# A nanobody against a Campylobacterales baseplate assembly protein

Let's begin with a leucine. It sits on a helix among charged side chains, with a strand running alongside, and this patch of a baseplate assembly protein from Campylobacterales is the site for our nanobody. Every structure and binding outcome you will meet here comes from computation rather than measurement.

Here is the target: MKQQLNTQEAISRILITPLLSRVNMPEYGSLLFELIDKPINDEWILDATRYTYEAIEKNEPRVSIKKVSISTGESVSINITYLENGVTQTFNIGFQEVTNAAA

And here is the starting nanobody: QVQLQESGGGLVQPGGSLRLSCAASGSVSNWYIMGWYRQAPGKQRELVAAINIKGRINYADSVKGRFTISRDNAKNTVYLQMNSLKPEDTAVYYCTAIDEENLDSYWGQGTQVTVSS

A model of the two together, with the target as the first chain:
Amino acid sequence: MKQQLNTQEAISRILITPLLSRVNMPEYGSLLFELIDKPINDEWILDATRYTYEAIEKNEPRVSIKKVSISTGESVSINITYLENGVTQTFNIGFQEVTNAAA
Amino acid sequence: QVQLQESGGGLVQPGGSLRLSCAASGSVSNWYIMGWYRQAPGKQRELVAAINIKGRINYADSVKGRFTISRDNAKNTVYLQMNSLKPEDTAVYYCTAIDEENLDSYWGQGTQVTVSS
């Protein structure tokens, strides 16, 4: 029997996996890896928000995304507020995890 | 609570113009970024235009020279003037905004723009 990732582990895996990197799963993953080494400006924030939303909505049916928030400063993180089974949850992932996974 | 309300969509012939408006209401007093995404059937949502609180603007290459974004900070409203419309501009247009305090992102419900002869 295949073990199912818990919801936050599944979201993390979707976000850190480069889109098209899985041969048999062309829609699995996110475009967040394209933002590595780009300047963190208004366009970066908008793209990071969109890529996060679209990747989770396409690949994680257990959740309904309520908002996505980008924290900037000395480090960058993505904050996701979602509804699962009628309960609002918040999950945070540092962008360094995307960078590490793509290396 | 925050609401983004789009208006101004509709049916227009190629070469025509439309002006979209999006008013933000609720508990957020300052918007860092306001802008527009669009999604055509079967396609991914794409950024059309964005304007930050200091007036810096970003356009998608496909709309440069035809679309103009502006904002009225006193009314918490962003506008998109769309000129020289083409059938490929047909999509649902979504208002997007990022608050200044927490960088929380919000999306509206969308307004349909249809360009056809």

We number straight along each chain, with no antibody numbering scheme. Our leucine is the target's Leu46, and the binder surrounds it with Ile33, Tyr37, Leu47 and Ile98. Nearby, the binder's CDR1 and CDR2 loops meet the target's Asp42 and Glu43, while CDR3 follows the target strand from Lys67 to Ile70. Each candidate is built from the best design so far, the working design, and compared with it.

## CDR3 along the strand

Should the binder carry tyrosine in place of Leu103 and valine in place of Ser105, both in CDR3, its predicted affinity will fall. Leu103 rests on the target's Ile70, while Ser105 touches Thr49 and hydrogen-bonds to the backbone of Val68. The candidate has no reliable pose, and this pair alone cannot tell us which substitution is responsible.

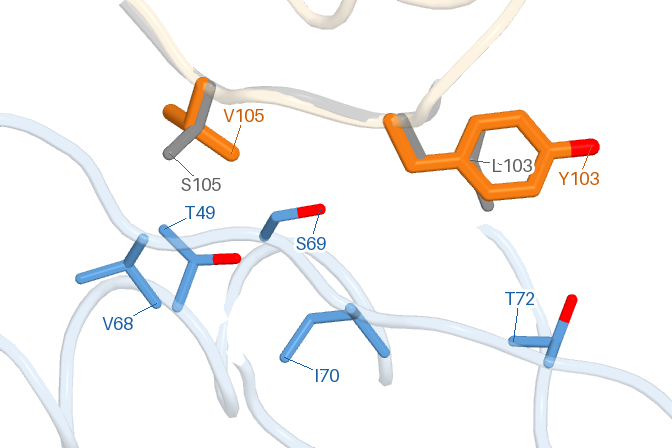
Tyrosine in place of Leu103 and valine in place of Ser105, overlaid on the earlier pose near the target's Thr49, Val68 and Ile70, with old side chains gray, new ones orange and target residues blue. Dashes in these pictures mark polar contacts in a single prediction; the text follows the consensus of the predictions, so the two can differ.

Judged against the working design, valine in place of Ser105 by itself confers diminished predicted binding. Again the pose is uncertain. Serine holds the target's Val68 through both its backbone and its hydroxyl; valine lacks that hydroxyl, and its branching may crowd the spot.

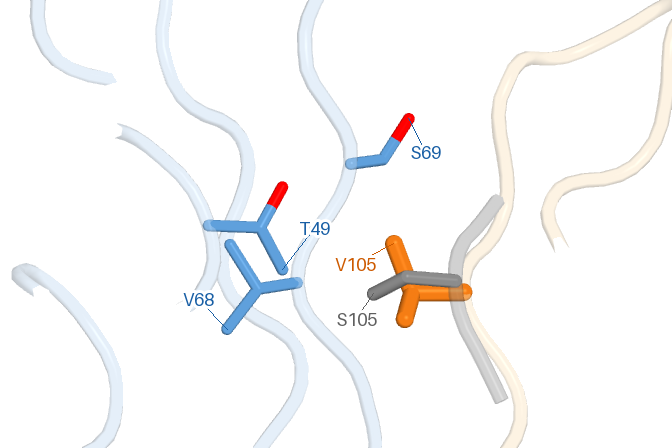
Valine in place of Ser105, overlaid on the earlier pose by the target's Thr49, Val68 and Ser69.

## The acidic end of the helix

We check aspartate in place of Tyr32, in CDR1, and by computation it looks like a downgrade. The tyrosine hydrogen-bonds to the target's Asp42. We get no dependable pose, but a shorter, negative side chain is plausibly a poor partner for another acid.

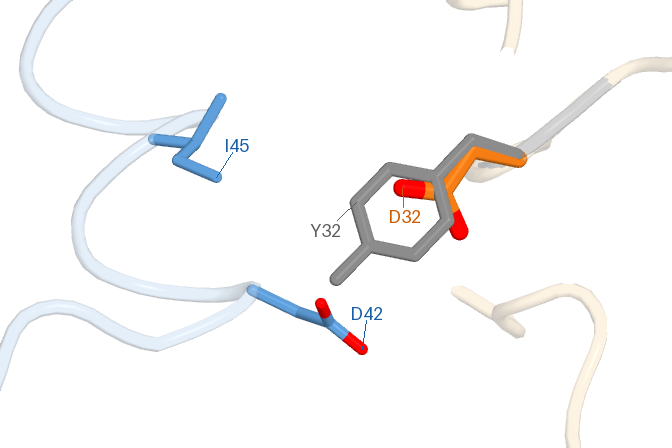
Aspartate in place of Tyr32, overlaid on the earlier pose by the target's Asp42 and Ile45.

Carrying isoleucine in place of Tyr32 and glycine in place of CDR2's Asn58, the binder is expected to attach less firmly. Asn58 packs against the target's Glu43 and hydrogen-bonds to it. Neither new residue has a side chain that can bond to an acid, though with the pose unresolved we cannot apportion the loss.

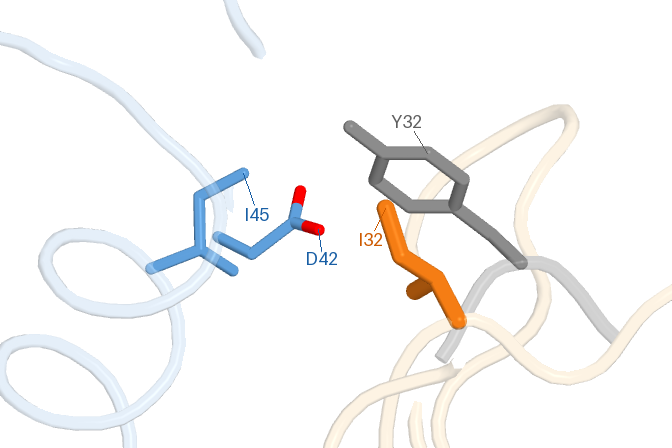
Isoleucine in place of Tyr32, with the target's Asp42 and Ile45.

## Opposite the strand's lysine

What tyrosine in place of CDR3's Asp104 produces is weaker predicted binding. The aspartate forms a salt bridge with the target's Lys67. No convincing pose emerges, and a neutral ring presumably cannot replace that charge pairing.

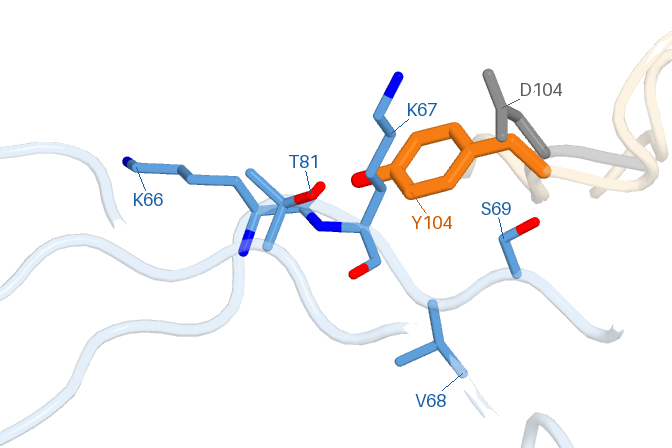
Tyrosine in place of Asp104, overlaid on the earlier pose by the target's Lys67, Val68 and Ser69.

Should CDR3 carry threonine in place of Asp99 and glutamate in place of Asp104, modelled affinity will rise. Position 99 makes no lasting target contact before or after. Glutamate, one carbon longer, keeps the bridge to Lys67 and also reaches the target's Ser69. Meanwhile, the binder's Ile98 picks up Ile45, and its Leu103 gains a backbone hydrogen bond with Ile70. The extra reach may help, but the credit belongs to the pair, and both enter the working design.

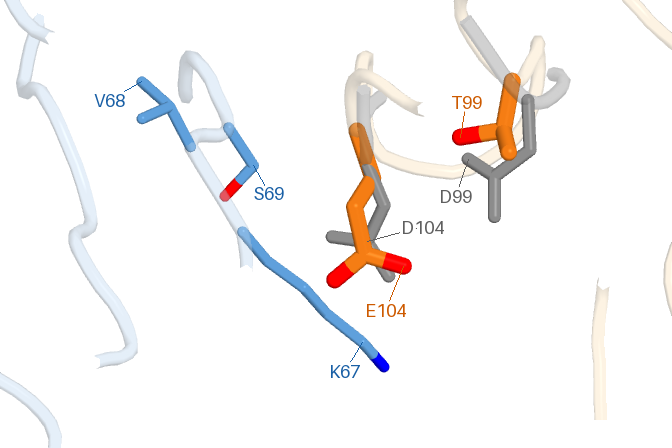
Glutamate in place of Asp104 and threonine in place of Asp99, with the target's Lys67, Val68 and Ser69.

## CDR2 and the helix face

Set beside this new working design, tyrosine in place of Asn58 confers improved predicted binding. By now the asparagine only grazes the target's Asp42, whereas tyrosine lies against Glu43, probably offering it a broader surface. The binder's Arg56 regains its salt bridge to Glu43 and its Arg45 packs against Arg50, although Leu103 loses its packing on Ile70. We carry Tyr58 forward.

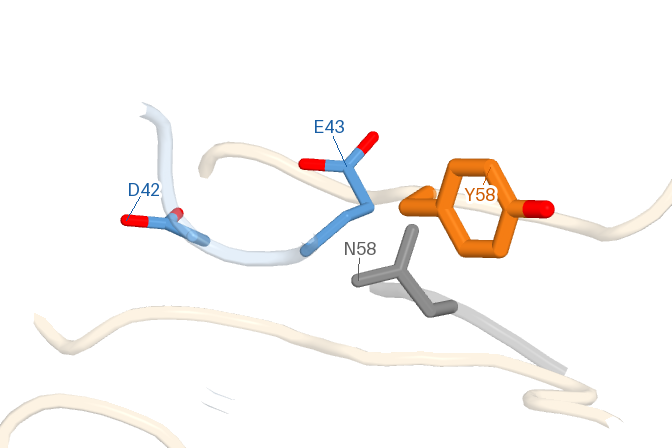
Tyrosine in place of Asn58, with the target's Asp42 and Glu43.

Now we check tyrosine in place of CDR1's Ile33 together with phenylalanine in place of Leu103; the prediction is a large downgrade. Ile33 nestles against the target's Asp42 and Leu46, and Leu103 shares a backbone bond with Ile70. Either ring might be too bulky, but there is no trustworthy pose, and the two effects are entangled.

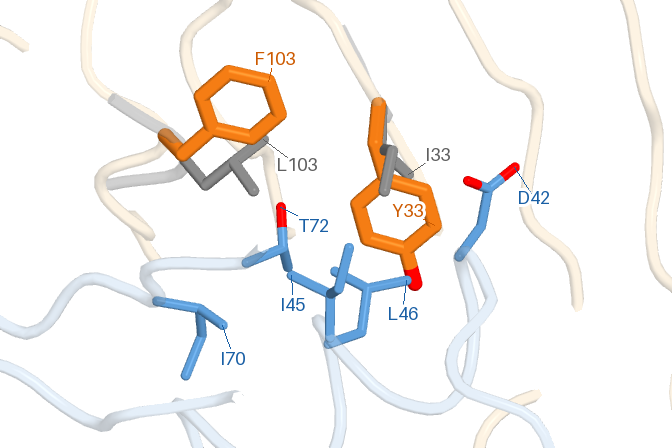
Tyrosine in place of Ile33 and phenylalanine in place of Leu103, overlaid on the earlier pose by the target's Asp42, Leu46 and Ile70.

With tryptophan in place of Tyr58, the binder is predicted to hold on less firmly. Both rings lie against the target's Glu43, so the contacts do not explain the difference. Tyrosine stays.

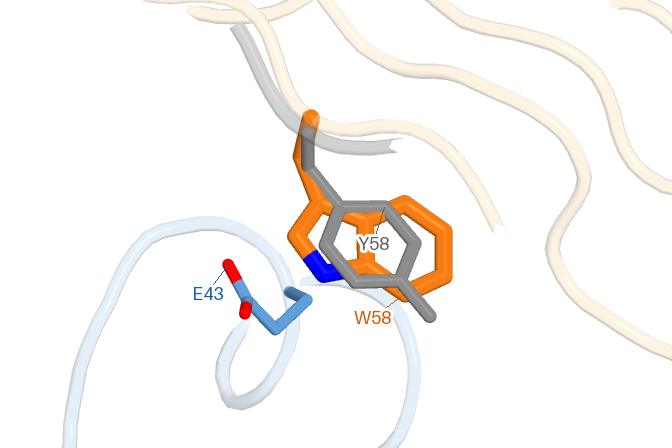
Tryptophan in place of Tyr58, with the target's Glu43.

## The helix's hydrophobic patch

What asparagine in place of CDR3's Ile98 produces is far weaker computed binding. The isoleucine covers the target's Ile45 and Leu46. The candidate finds no settled pose, and a polar amide likely makes a poor cover for these greasy side chains.

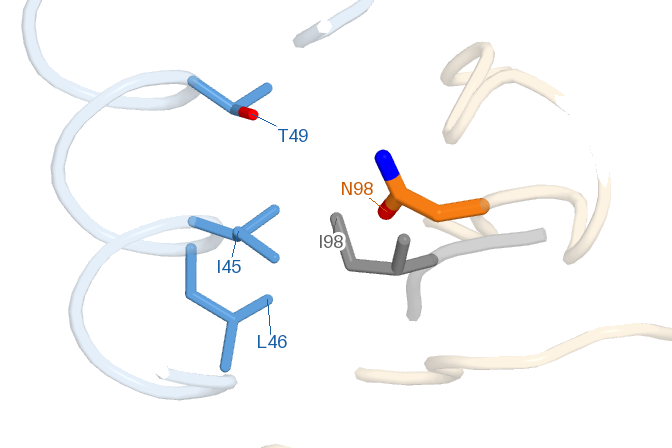
Asparagine in place of Ile98, with the target's Ile45, Leu46 and Thr49.

Should the binder instead carry phenylalanine in place of Ile98, its predicted affinity will drop sharply. This pose is unresolved too. Phenylalanine is certainly hydrophobic, so I infer that the space over Ile45 and Leu46 demands a particular size and shape as well.

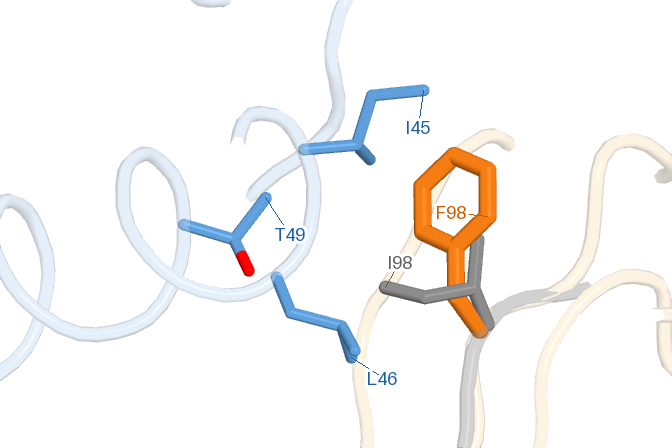
Phenylalanine in place of Ile98, overlaid on the earlier pose by the target's Ile45, Leu46 and Thr49.

## Lys67 and Asp42 on the target

Judged against the working design, leucine in place of Glu104 confers greatly diminished predicted binding. Glutamate lies along the target's Lys67 and Ser69 and pairs with the lysine's charge. Leucine has similar bulk but no charge, and yields no credible pose. Together with the tyrosine result, that suggests this position needs an acid.

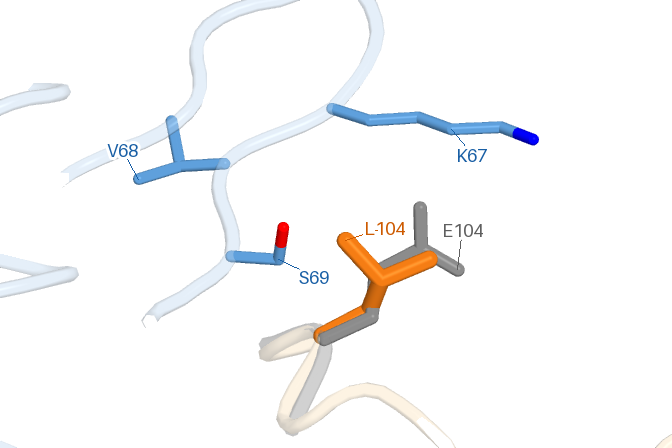
Leucine in place of Glu104, with the target's Lys67, Val68 and Ser69.

We check leucine in place of Tyr32, and in silico it looks like a major downgrade. In the working design, tyrosine both packs against the target's Asp42 and hydrogen-bonds to it. We cannot place the candidate with confidence, but leucine, like aspartate earlier, has no hydroxyl to offer that acid.

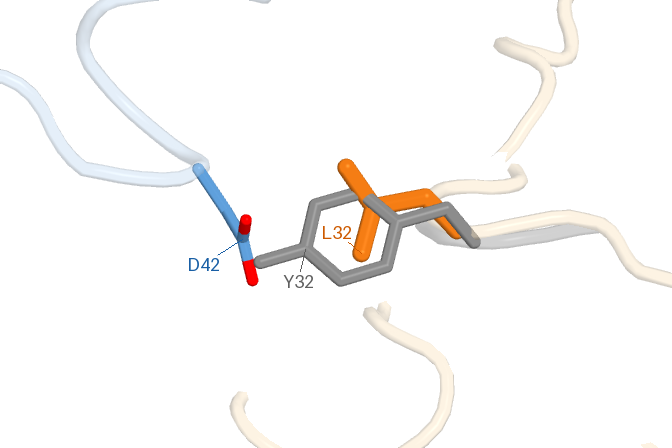
Leucine in place of Tyr32, with the target's Asp42.

Carrying asparagine in place of Tyr32 and tyrosine in place of CDR3's Thr96, the binder is expected to attach far less firmly. Asparagine may be too short to reach Asp42, and a ring may not fit where Thr96 touches the target's Leu46. With two substitutions and no firm pose, both remain guesses.

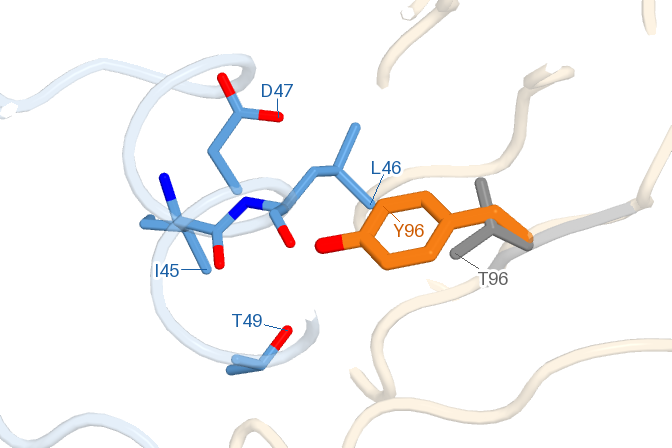
Tyrosine in place of Thr96, overlaid on the earlier pose by the target's Ile45, Leu46, Asp47 and Thr49.

## The rim of the interface

What asparagine in place of CDR2's Lys54 produces is tighter predicted binding. Neither residue keeps a steady contact with the target. The binder's Leu103 packs against Ile70 once more, but that is in another loop, and the contacts offer no direct explanation. Asn54 joins the working design.

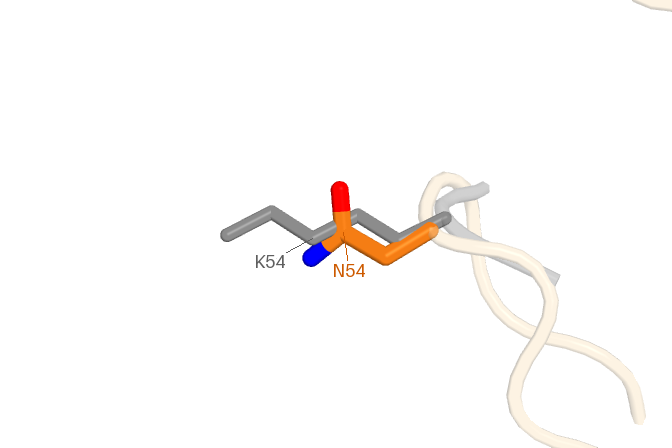
Asparagine in place of Lys54, with no target residue near enough to be drawn.

Should the binder carry histidine in place of CDR3's Tyr106, its modelled affinity will fall steeply. Tyrosine merely brushes the target's Lys67, and histidine has no stable contact. Yet in the binder's framework, Tyr37 loses its packing on Leu46 and its hydrogen bond to Asp47, and Arg45 loses its packing on Arg50. Perhaps Tyr106 supports the way the whole nanobody sits.

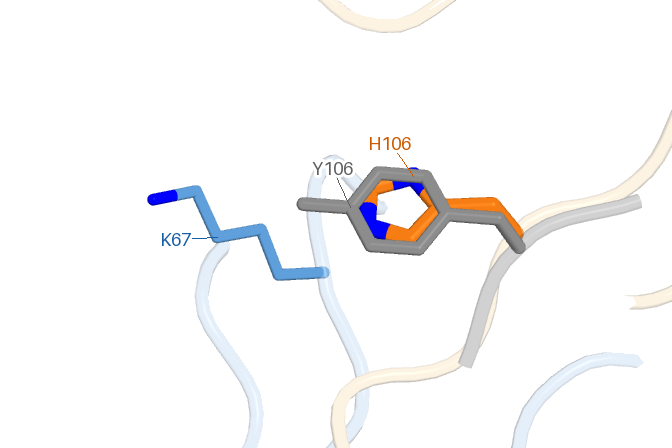
Histidine in place of Tyr106, with the target's Lys67.

## Between helix and strand

Compared with the working design, arginine in place of Ser105 confers much poorer predicted binding. Serine tucks against the target's Thr49 while bonding to the Val68 backbone. Like valine, arginine gives no reliable pose, which suggests there is room only for something small and polar.

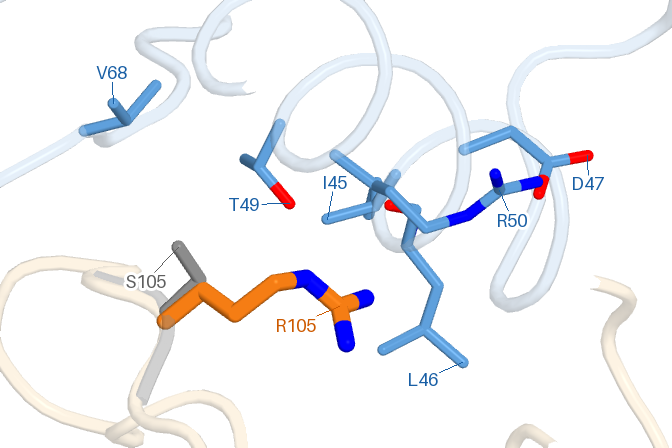
Arginine in place of Ser105, overlaid on the earlier pose by the target's Leu46, Thr49, Arg50 and Val68.

We check alanine in place of Leu103, and the computed result is a severe downgrade. Leucine meets the target's Ile70 through both side-chain packing and a backbone hydrogen bond. The pose is uncertain, but alanine could still make the backbone bond, so the missing hydrophobic bulk is the likelier cause.

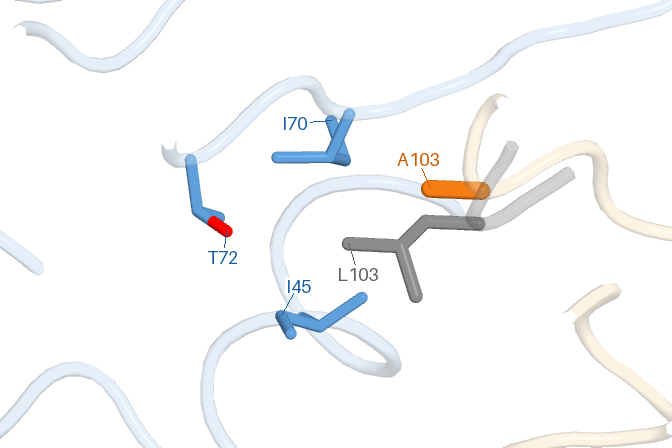
Alanine in place of Leu103, with the target's Ile45, Ile70 and Thr72.

## What this target wants

The best design overall carries asparagine in place of Lys54, tyrosine in place of Asn58, threonine in place of Asp99 and glutamate in place of Asp104. It is predicted to bind far better than the start, with moderate confidence in the modelled interface.

Here is its sequence: QVQLQESGGGLVQPGGSLRLSCAASGSVSNWYIMGWYRQAPGKQRELVAAININGRIYYADSVKGRFTISRDNAKNTVYLQMNSLKPEDTAVYYCTAITEENLESYWGQGTQVTVSS

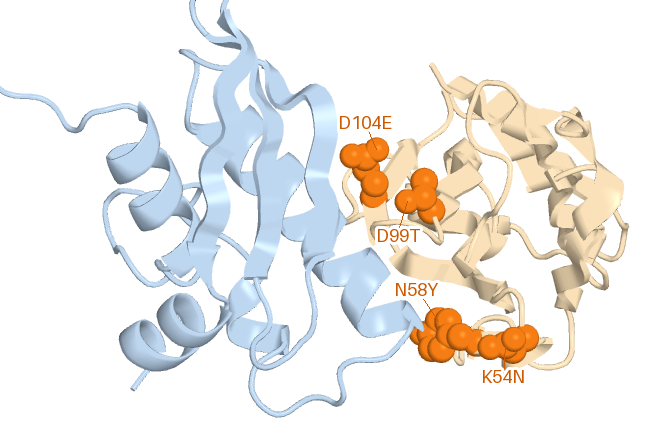
The whole final complex, with the target pale blue, the binder pale orange and the side chains that differ from the start as orange spheres.

So what do the predictions favor? Over the target's Ile45 and Leu46, they favor isoleucine at binder position 98, with Ile33, Tyr37, Leu47 and Thr96 also surrounding the leucine. At the target's Asp42 and Glu43, they favor tyrosines at 32 and 58, alongside Asn52's hydrogen bond and Arg56's salt bridges.

Along the strand, they favor leucine at 103 against Ile70, a small serine at 105 bonding to Val68, and an acid at 104 beside Lys67, although the final model shows that glutamate packing without its salt bridge. At the rim they favor Asn54 and Tyr106, for less direct reasons.

And they advise against losing the tyrosine at 32, enlarging the ring at 58, putting an amide or a ring at 98, shrinking 103, making 104 hydrophobic, or adding bulk at 105.